# Mutating a minibinder against a hemerythrin-like protein

The target was a hemerythrin-like domain-containing protein from the Sinorhizobium/Ensifer group, possibly a single domain of it, and the starting design was a 70-residue minibinder.

Target sequence: MITRIKGLAPSHGAQSRPPTKAAAEPLAWLAEAHKDQLAICDSLEAIADNLPEIDREICAYAARMLGPLLRELHAGEERLVFACIERRSGDDPALAAMLEELKYEHCEDECYAEELSEMLARLGAADASANAETAGYMLRGFFTNVRRHIAFEQECLRGILARHRGEQPGTLPA

Starting binder: GEEEKREVIRQIKEVAQAMKGEYSEEEIEEIQEDVQSWSLDELETYLEELIIRLPAKNVIYELEKMLGLN

Co-folded model of the target and the binder:
Amino acid sequence: MITRIKGLAPSHGAQSRPPTKAAAEPLAWLAEAHKDQLAICDSLEAIADNLPEIDREICAYAARMLGPLLRELHAGEERLVFACIERRSGDDPALAAMLEELKYEHCEDECYAEELSEMLARLGAADASANAETAGYMLRGFFTNVRRHIAFEQECLRGILARHRGEQPGTLPA
Amino acid sequence: GEEEKREVIRQIKEVAQAMKGEYSEEEIEEIQEDVQSWSLDELETYLEELIIRLPAKNVIYELEKMLGLN
């Protein structure tokens, strides 16, 4: 992989031991889901970097898969991670408000993904209405937003876990 | 019971194998050994976690292949 995320490439060497019970923790799953989303962002960036040169097959594929994929990953985060945190925290209005803000950002990025998918579909079909400069702005805006959301989400959840580590060490939901 | 746990463990292997480029055969064997002691609930949770990520791993693999990045 020449241009793939060199600094973010998974380490499969001496640390390739398969997951344990601790790896089934919601945060372990979240870290992997975030790595997946960042890898997709890198592919979208590669598409943007090649513009105005267009590979129609790649654009058509991305157009079909991006929206459903992001929705499924976000649903997983909300069901497996956010719901778990809410159950362990009891009634904490500040925590609930923060999780609702993260869910709101999920919806915003999903809406953006739909608009981006429509543009990618037009590029894949060589539609005369497709504009490479516009597509480039949309691609970069999208993966920049996703990267920013991931960083924000990690920071928010790190703070929550620091608090819960003092009260309830991280374990899977009973 | 034990029959249900064996079926979930088998499905974990299948899903892990289907995650293109993610696990070596050795890593899958290690997963299979590590999960033997888990409760059914833990096994089902882990399986769900893998299933949700499976499409993402395959999309990443296909995009990288089409872009000439793998």

All structures and outcomes here were predicted computationally, and none has been tested at the bench.

The binder lay with its third helix along a helical face of the target. Early in that helix, Glu48 formed a salt bridge with target Arg79, while Glu49, Ile52 and Arg53 gathered around target Trp29. Binder Arg53 also paired with target Glu32 and Asp36, and binder Lys57 shared that aspartate. A nonpolar stripe of binder Ala56, Val59, Ile60, Leu63, Met66 and Leu67 covered a surface including target Ile40, Ser43, Ile58, Tyr61 and Leu69. Off to one side, binder Ile31, Trp38, Glu42 and Tyr46 met the target stretch from Pro19 to Ala24.

## Round 1: E48R/E62S

The double mutation E48R/E62S scored far below the starting design. Both positions lie in helix 3. Arg48 gave up the salt bridge to target Arg79, while Ser62 still rested against target Tyr61, as the glutamate had, and the pose shifted. Reversing a charge opposite an arginine is the obvious suspect, but the mutations were not tested separately. Neither was kept.

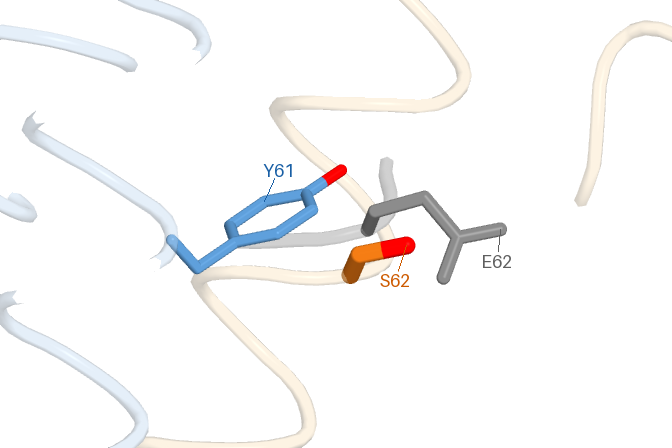
E62S beside target Tyr61, with the old side chain in gray, the new one in orange and the target in blue. Only one of the repeated predictions is pictured each time, with dashes for its possible hydrogen bonds; the discussion ignores those that don't recur across predictions.

## Round 2: E27W

E27W, in helix 2, was predicted to bind more weakly than the start and was dropped. Glu27 had only grazed target Ser16, and in the shifted pose the tryptophan merely brushed target His12. A large aromatic ring generally pays off when buried, and this one apparently found nowhere to settle.

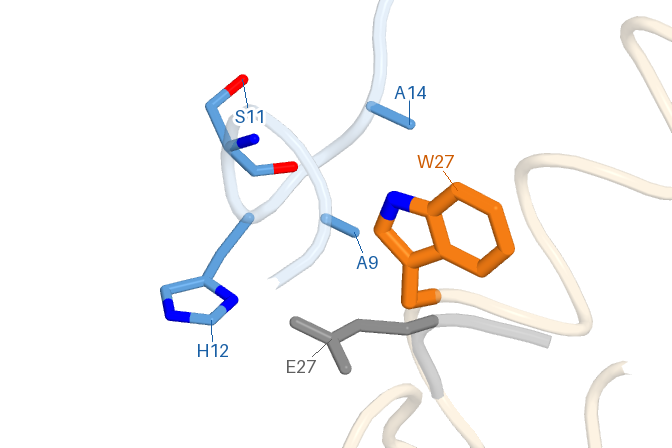
E27W near target Ser11 and His12, with the old binder superposed on the new pose.

## Round 3: E30D

The calculation made little distinction between E30D and the start. Glu30, in helix 2, had a glancing contact with target Pro18, and the shorter aspartate made no lasting contact. With the charge preserved, there was probably little to lose. Glu30 stayed.

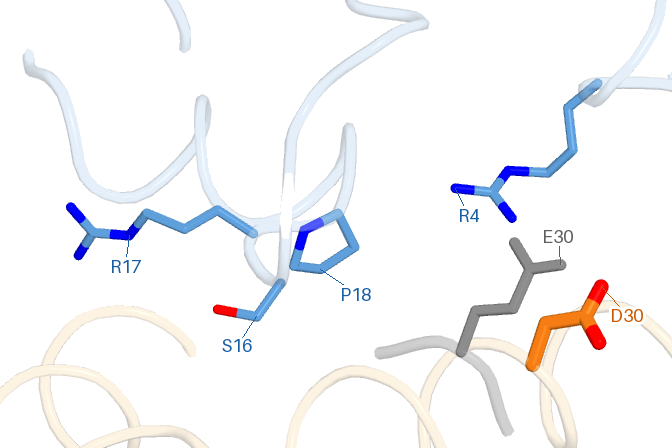
E30D with target Ser16, Arg17 and Pro18.

## Round 4: E64M

E64M was disfavored by the calculation and discarded. Glutamate and methionine alike only skimmed target Ser43 from this helix 3 position, so the contacts offer no explanation. One possibility is that a site at the rim of the interface is better served by a charged side chain.

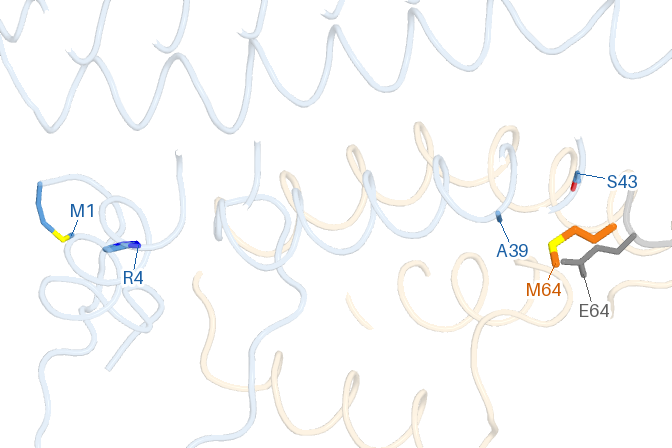
E64M near target Ala39 and Ser43.

## Round 5: I60V

With I60V, the design was predicted to bind more tightly, and it became the best design so far. Valine sat against the same target residues as isoleucine had: Asp36, Ala39 and Ile40. It keeps the branched, nonpolar shape with one carbon fewer, which may have let helix 3 seat better in this background. The pose did move, but the unchanged partners leave the cause uncertain.

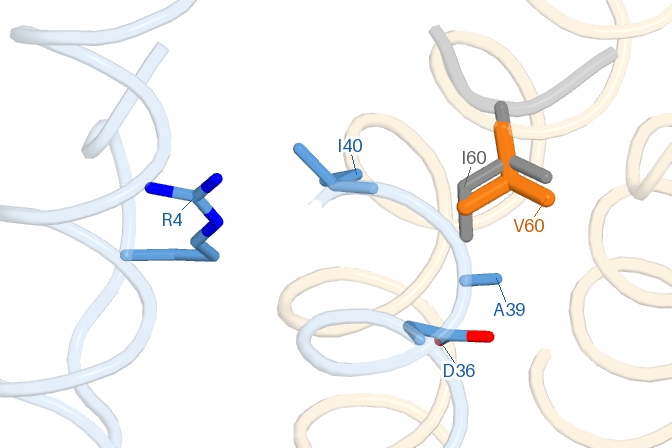
I60V against target Asp36, Ala39 and Ile40.

## Round 6: W38S/E49L

Adding W38S/E49L to the I60V design was predicted to diminish binding, and the pair was set aside. Binder Trp38, in a loop, had by now only a faint contact with target Thr20, which serine lost. In helix 3, Leu49 retained the packing and backbone hydrogen bond with target Trp29 and reached target Leu80, while binder Ile52 slipped off that leucine. Removing the tryptophan could have loosened the binder's own fold, though either mutation might be responsible.

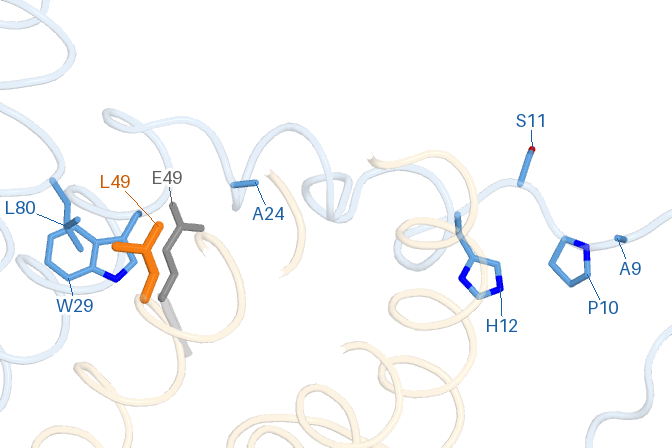
E49L with target Ala24, Trp29 and Leu80.

## Round 7: Y46R

By the model, Y46R made the design less likely to bind, so Tyr46 was retained. This helix 3 tyrosine had lightly touched target Pro19, whereas arginine found no stable partner, and binder Glu30 came away from target Pro18. So small a direct contact suggests that the ring mattered partly for holding the binder's shape.

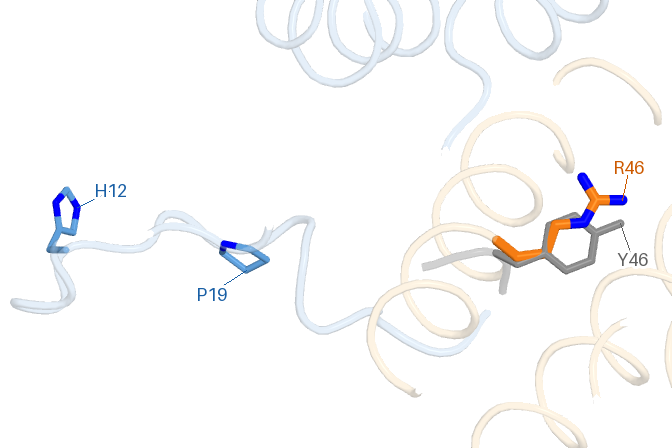
Y46R near target His12 and Pro19.

## Round 8: T45K/V59I

T45K/V59I, both in helix 3, scored below the best design so far and was not carried forward. Neither threonine nor lysine at position 45 engaged the target, and Ile59 lay on target Met65 and Leu69 just as valine had. The extra carbon found no new partner, but these contacts do not reveal which mutation hurt.

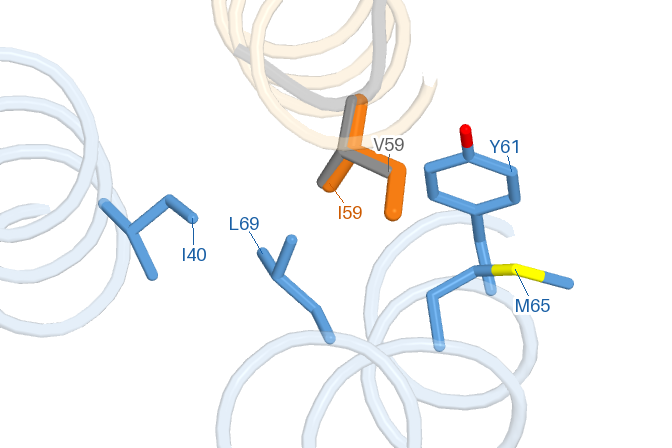
V59I among target Ile40, Tyr61, Met65 and Leu69.

## Round 9: R53M/L67Q

The calculation favored R53M/L67Q, and both mutations joined I60V in the best design so far. Met53 surrendered the arginine's salt bridges to target Glu32 and Asp36, but still lay against target Trp29 and Glu32 and added Ala33. One helical turn along, binder Lys57 now paired with both acids. Near the end of the helix, Gln67 lost the leucine's contact with target Ala46, stayed against Ser43 and Ile58, and hydrogen-bonded to the side chain and backbone of Ser43.

Both changes make chemical sense: methionine fits well beside an aromatic ring, and an amide can satisfy a serine hydroxyl as leucine cannot. Because they arrived together, neither can take the credit alone.

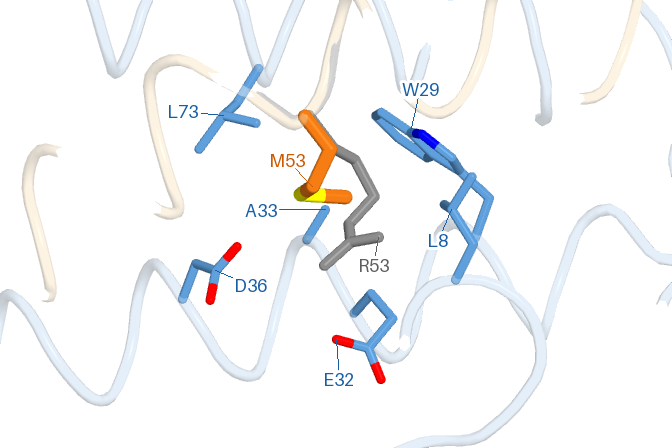
R53M with target Trp29, Glu32, Ala33 and Asp36.

## Round 10: P55I/L63Y

P55I/L63Y was strongly disfavored and was rejected. Beforehand, binder Pro55 had been at the fringe of target Leu69, and binder Leu63 had nestled against target Ser43 and Tyr61. The variant could not be placed reliably, so its contacts are unknown. Tyrosine may have been too bulky, or replacing the proline may have reshaped helix 3.

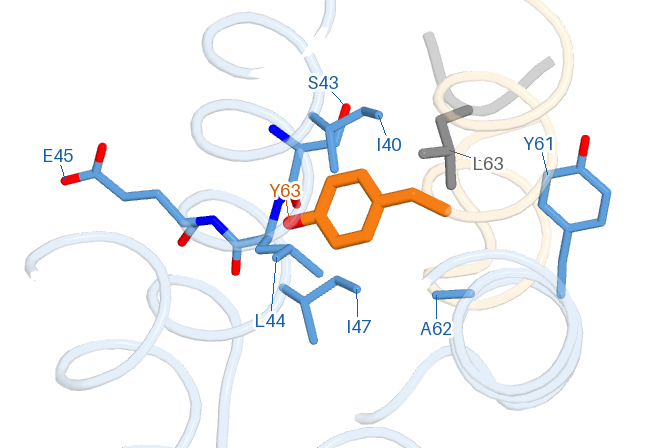
L63Y near target Ile40, Ser43 and Tyr61, with the variant superposed on the earlier design's pose.

## Round 11: M53R/K57Q

The M53R/K57Q variant was predicted to bind more weakly than the round 9 design, which stood. The restored arginine recovered its salt bridges to target Glu32 and Asp36, but also came near the like charge of target Lys35. Gln57 lost both of the lysine's salt bridges and scarcely reached target Asp36. The positive charge thus seemed better supplied from position 57, although losing the methionine could also account for the result.

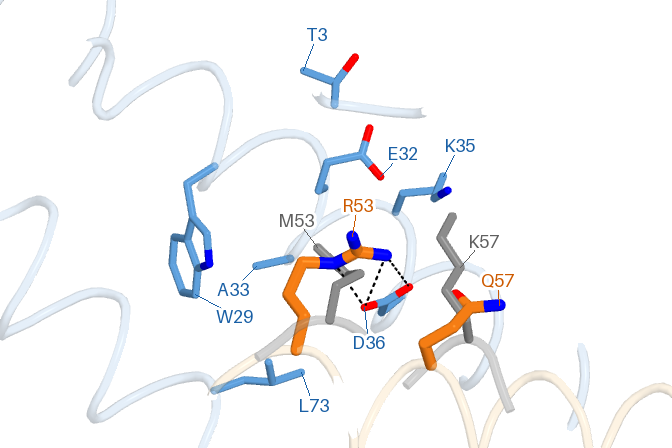
M53R/K57Q with target Trp29, Glu32, Lys35 and Asp36.

## Round 12: D34L

D34L left predicted binding essentially unchanged and was not adopted. Asp34, in helix 2, had leaned on target Pro18, whereas leucine had no persistent contact. That peripheral interaction apparently contributed little.

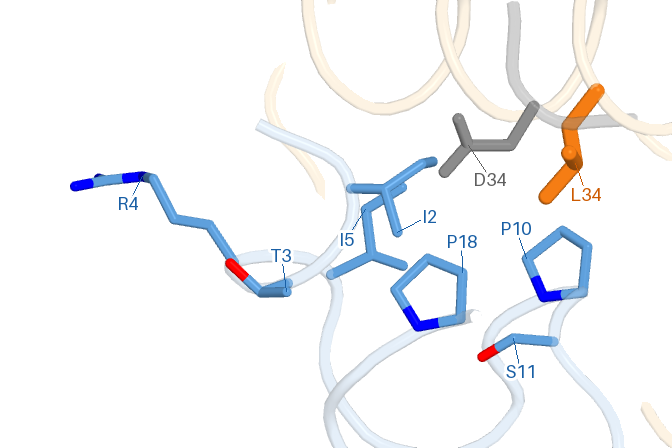
D34L with target Pro10, Ser11 and Pro18.

## Round 13: E49V

E49V scored about level with the best design so far and was passed over. Valine stayed against target Trp29 but lost the backbone hydrogen bond to it. As the pose moved, binder Glu30 gained a salt bridge to target Arg17 and binder Asp34 a hydrogen bond to target Thr20, while binder Ile52 and Met53 left target Leu80 and Ala33, respectively. Gains and losses may have cancelled.

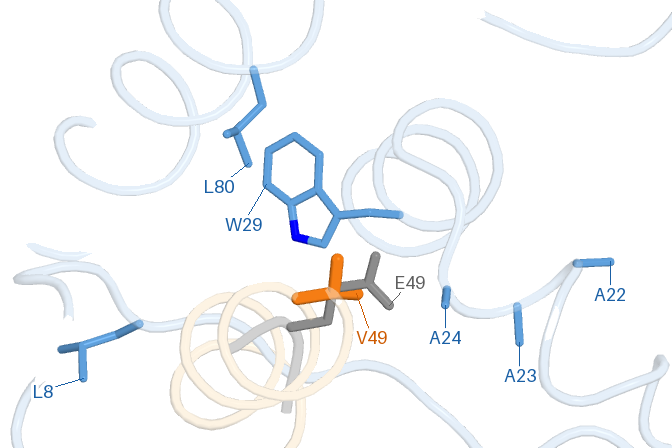
E49V with target Ala24, Trp29 and Leu80.

## Round 14: K57V

K57V was predicted to diminish binding sharply, and the lysine stayed. Its salt bridges to target Glu32 and Asp36 vanished, and in the altered pose valine met target Ile5 instead. The backbone hydrogen bond between binder Glu49 and target Trp29 went too. With methionine at position 53, Lys57 had been the binder's only salt-bridge partner for those acids, which probably explains the cost of a short, nonpolar replacement.

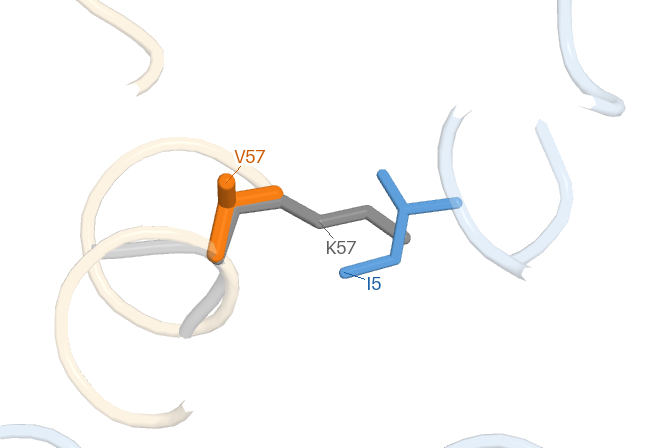
K57V beside target Ile5, with the old binder superposed on the new pose.

## Round 15: E42G

The model found E42G about as likely to bind as the best design so far, and it was not kept. Glu42, early in helix 3, had by then only marginal contact with target Thr20 and Lys21, and glycine had none that held. The side chain seemed dispensable in this background.

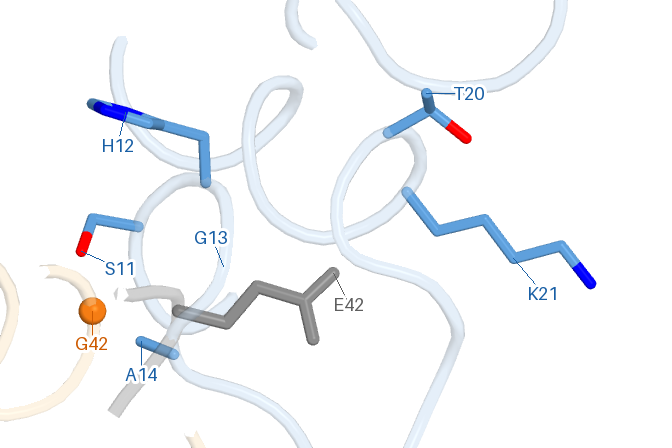
E42G near target Thr20 and Lys21.

## Round 16: V60I

The reversion V60I made no appreciable difference to the prediction, and valine remained. Both side chains covered target Asp36, Ala39 and Ile40. The advantage valine showed in round 5 was not evident here, so it may have depended on the residues then at binder positions 53 and 67.

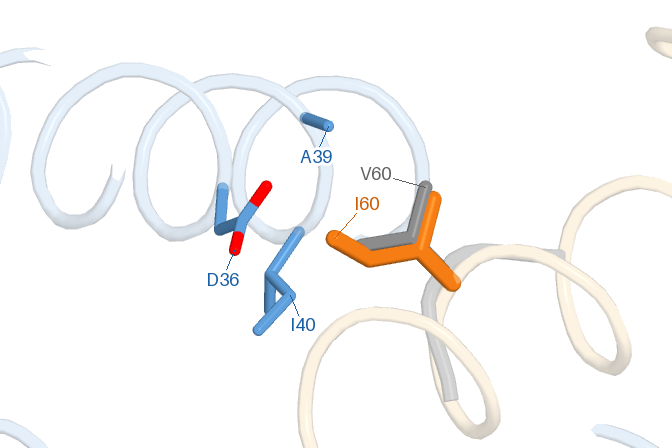
V60I against target Asp36, Ala39 and Ile40.

## Round 17: I52E

I52E scored far below the best design so far and was discarded. From helix 3, Ile52 had packed against target Trp29 and Leu80, and with glutamate there the model gave no trustworthy arrangement of the complex. The likely reason is the cost of stripping water from a carboxylate to press it onto a nonpolar patch.

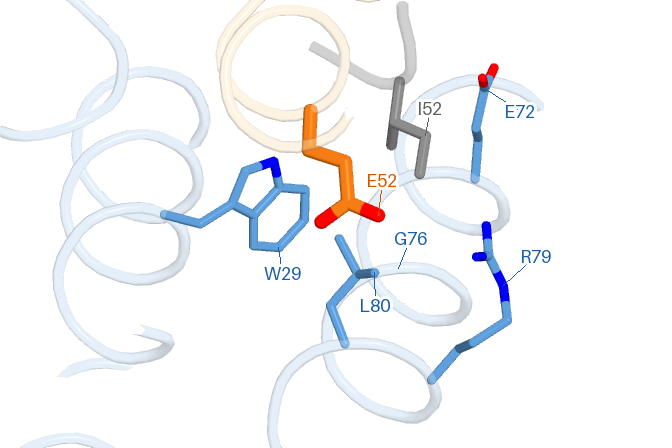
I52E near target Trp29, Gly76 and Leu80, with the variant superposed on the earlier design's pose.

## Round 18: E49M

E49M was predicted to boost binding and was kept. Methionine preserved the packing and backbone hydrogen bond with target Trp29 and extended to target Ala24 and Pro26. In the adjusted pose, the binder's Glu22 and Tyr23 also engaged target Arg17, the former through a salt bridge and a backbone hydrogen bond. Nonpolar character alone seems insufficient, since valine here was neutral and leucine, albeit paired with W38S, was disfavored. Methionine's length and flexibility probably made the difference.

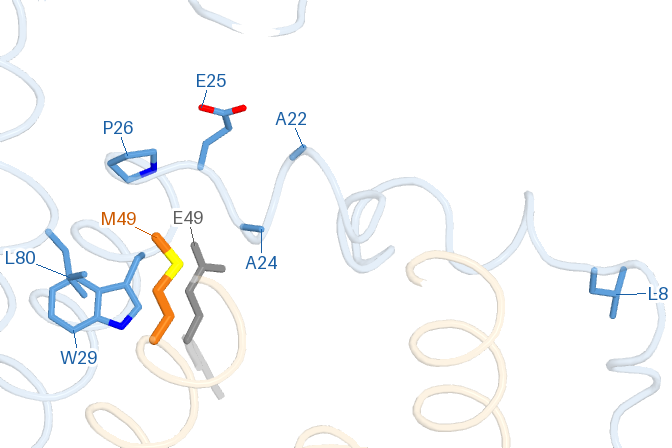
E49M with target Ala24, Pro26 and Trp29.

## The final design and what the target wants

The best design overall carried E49M/R53M/I60V/L67Q, all in helix 3. It scored far above the start, and its interface was predicted with confidence.

Final binder: GEEEKREVIRQIKEVAQAMKGEYSEEEIEEIQEDVQSWSLDELETYLEMLIIMLPAKNVVYELEKMQGLN

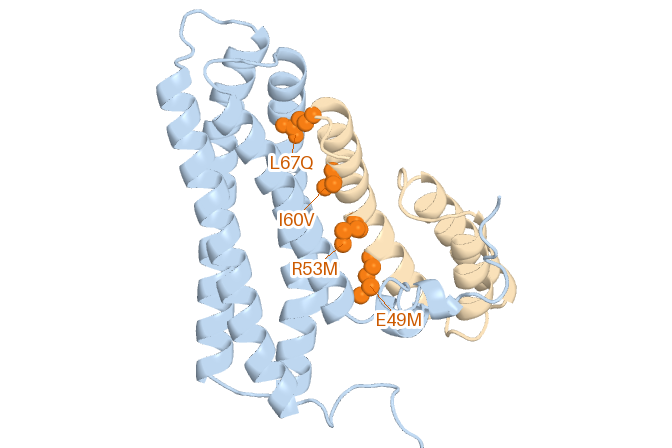
The final complex, with the target in pale blue, the binder in pale orange and the side chains that differ from the start as orange spheres.

The predictions favor a binder whose third helix follows the changing chemistry of the target face. Around target Trp29, they favor nonpolar side chains: isoleucine at binder position 52 and a long, flexible methionine at 49. Opposite target Glu32 and Asp36, they favor a positive charge, supplied by binder Lys57. Methionine at 53 and a glutamine at 67 that hydrogen-bonds to target Ser43 were favored as a pair.

Between these sites, the favored designs kept modest aliphatic side chains: Ala56, Val59, Leu63 and valine at 60, where isoleucine did about as well in the later background. Binder Glu48 remained paired with target Arg79, and binder Glu62 and Met66 covered target Tyr61, though none of these was tested alone.

The predictions argue most directly against an acid at binder position 52 and against losing the charge at 57. The pairs E48R/E62S and P55I/L63Y were also heavily disfavored. At the periphery, E27W, Y46R and E64M each lowered predicted binding, while the mutations tried at 30, 34 and 42 offered no advantage.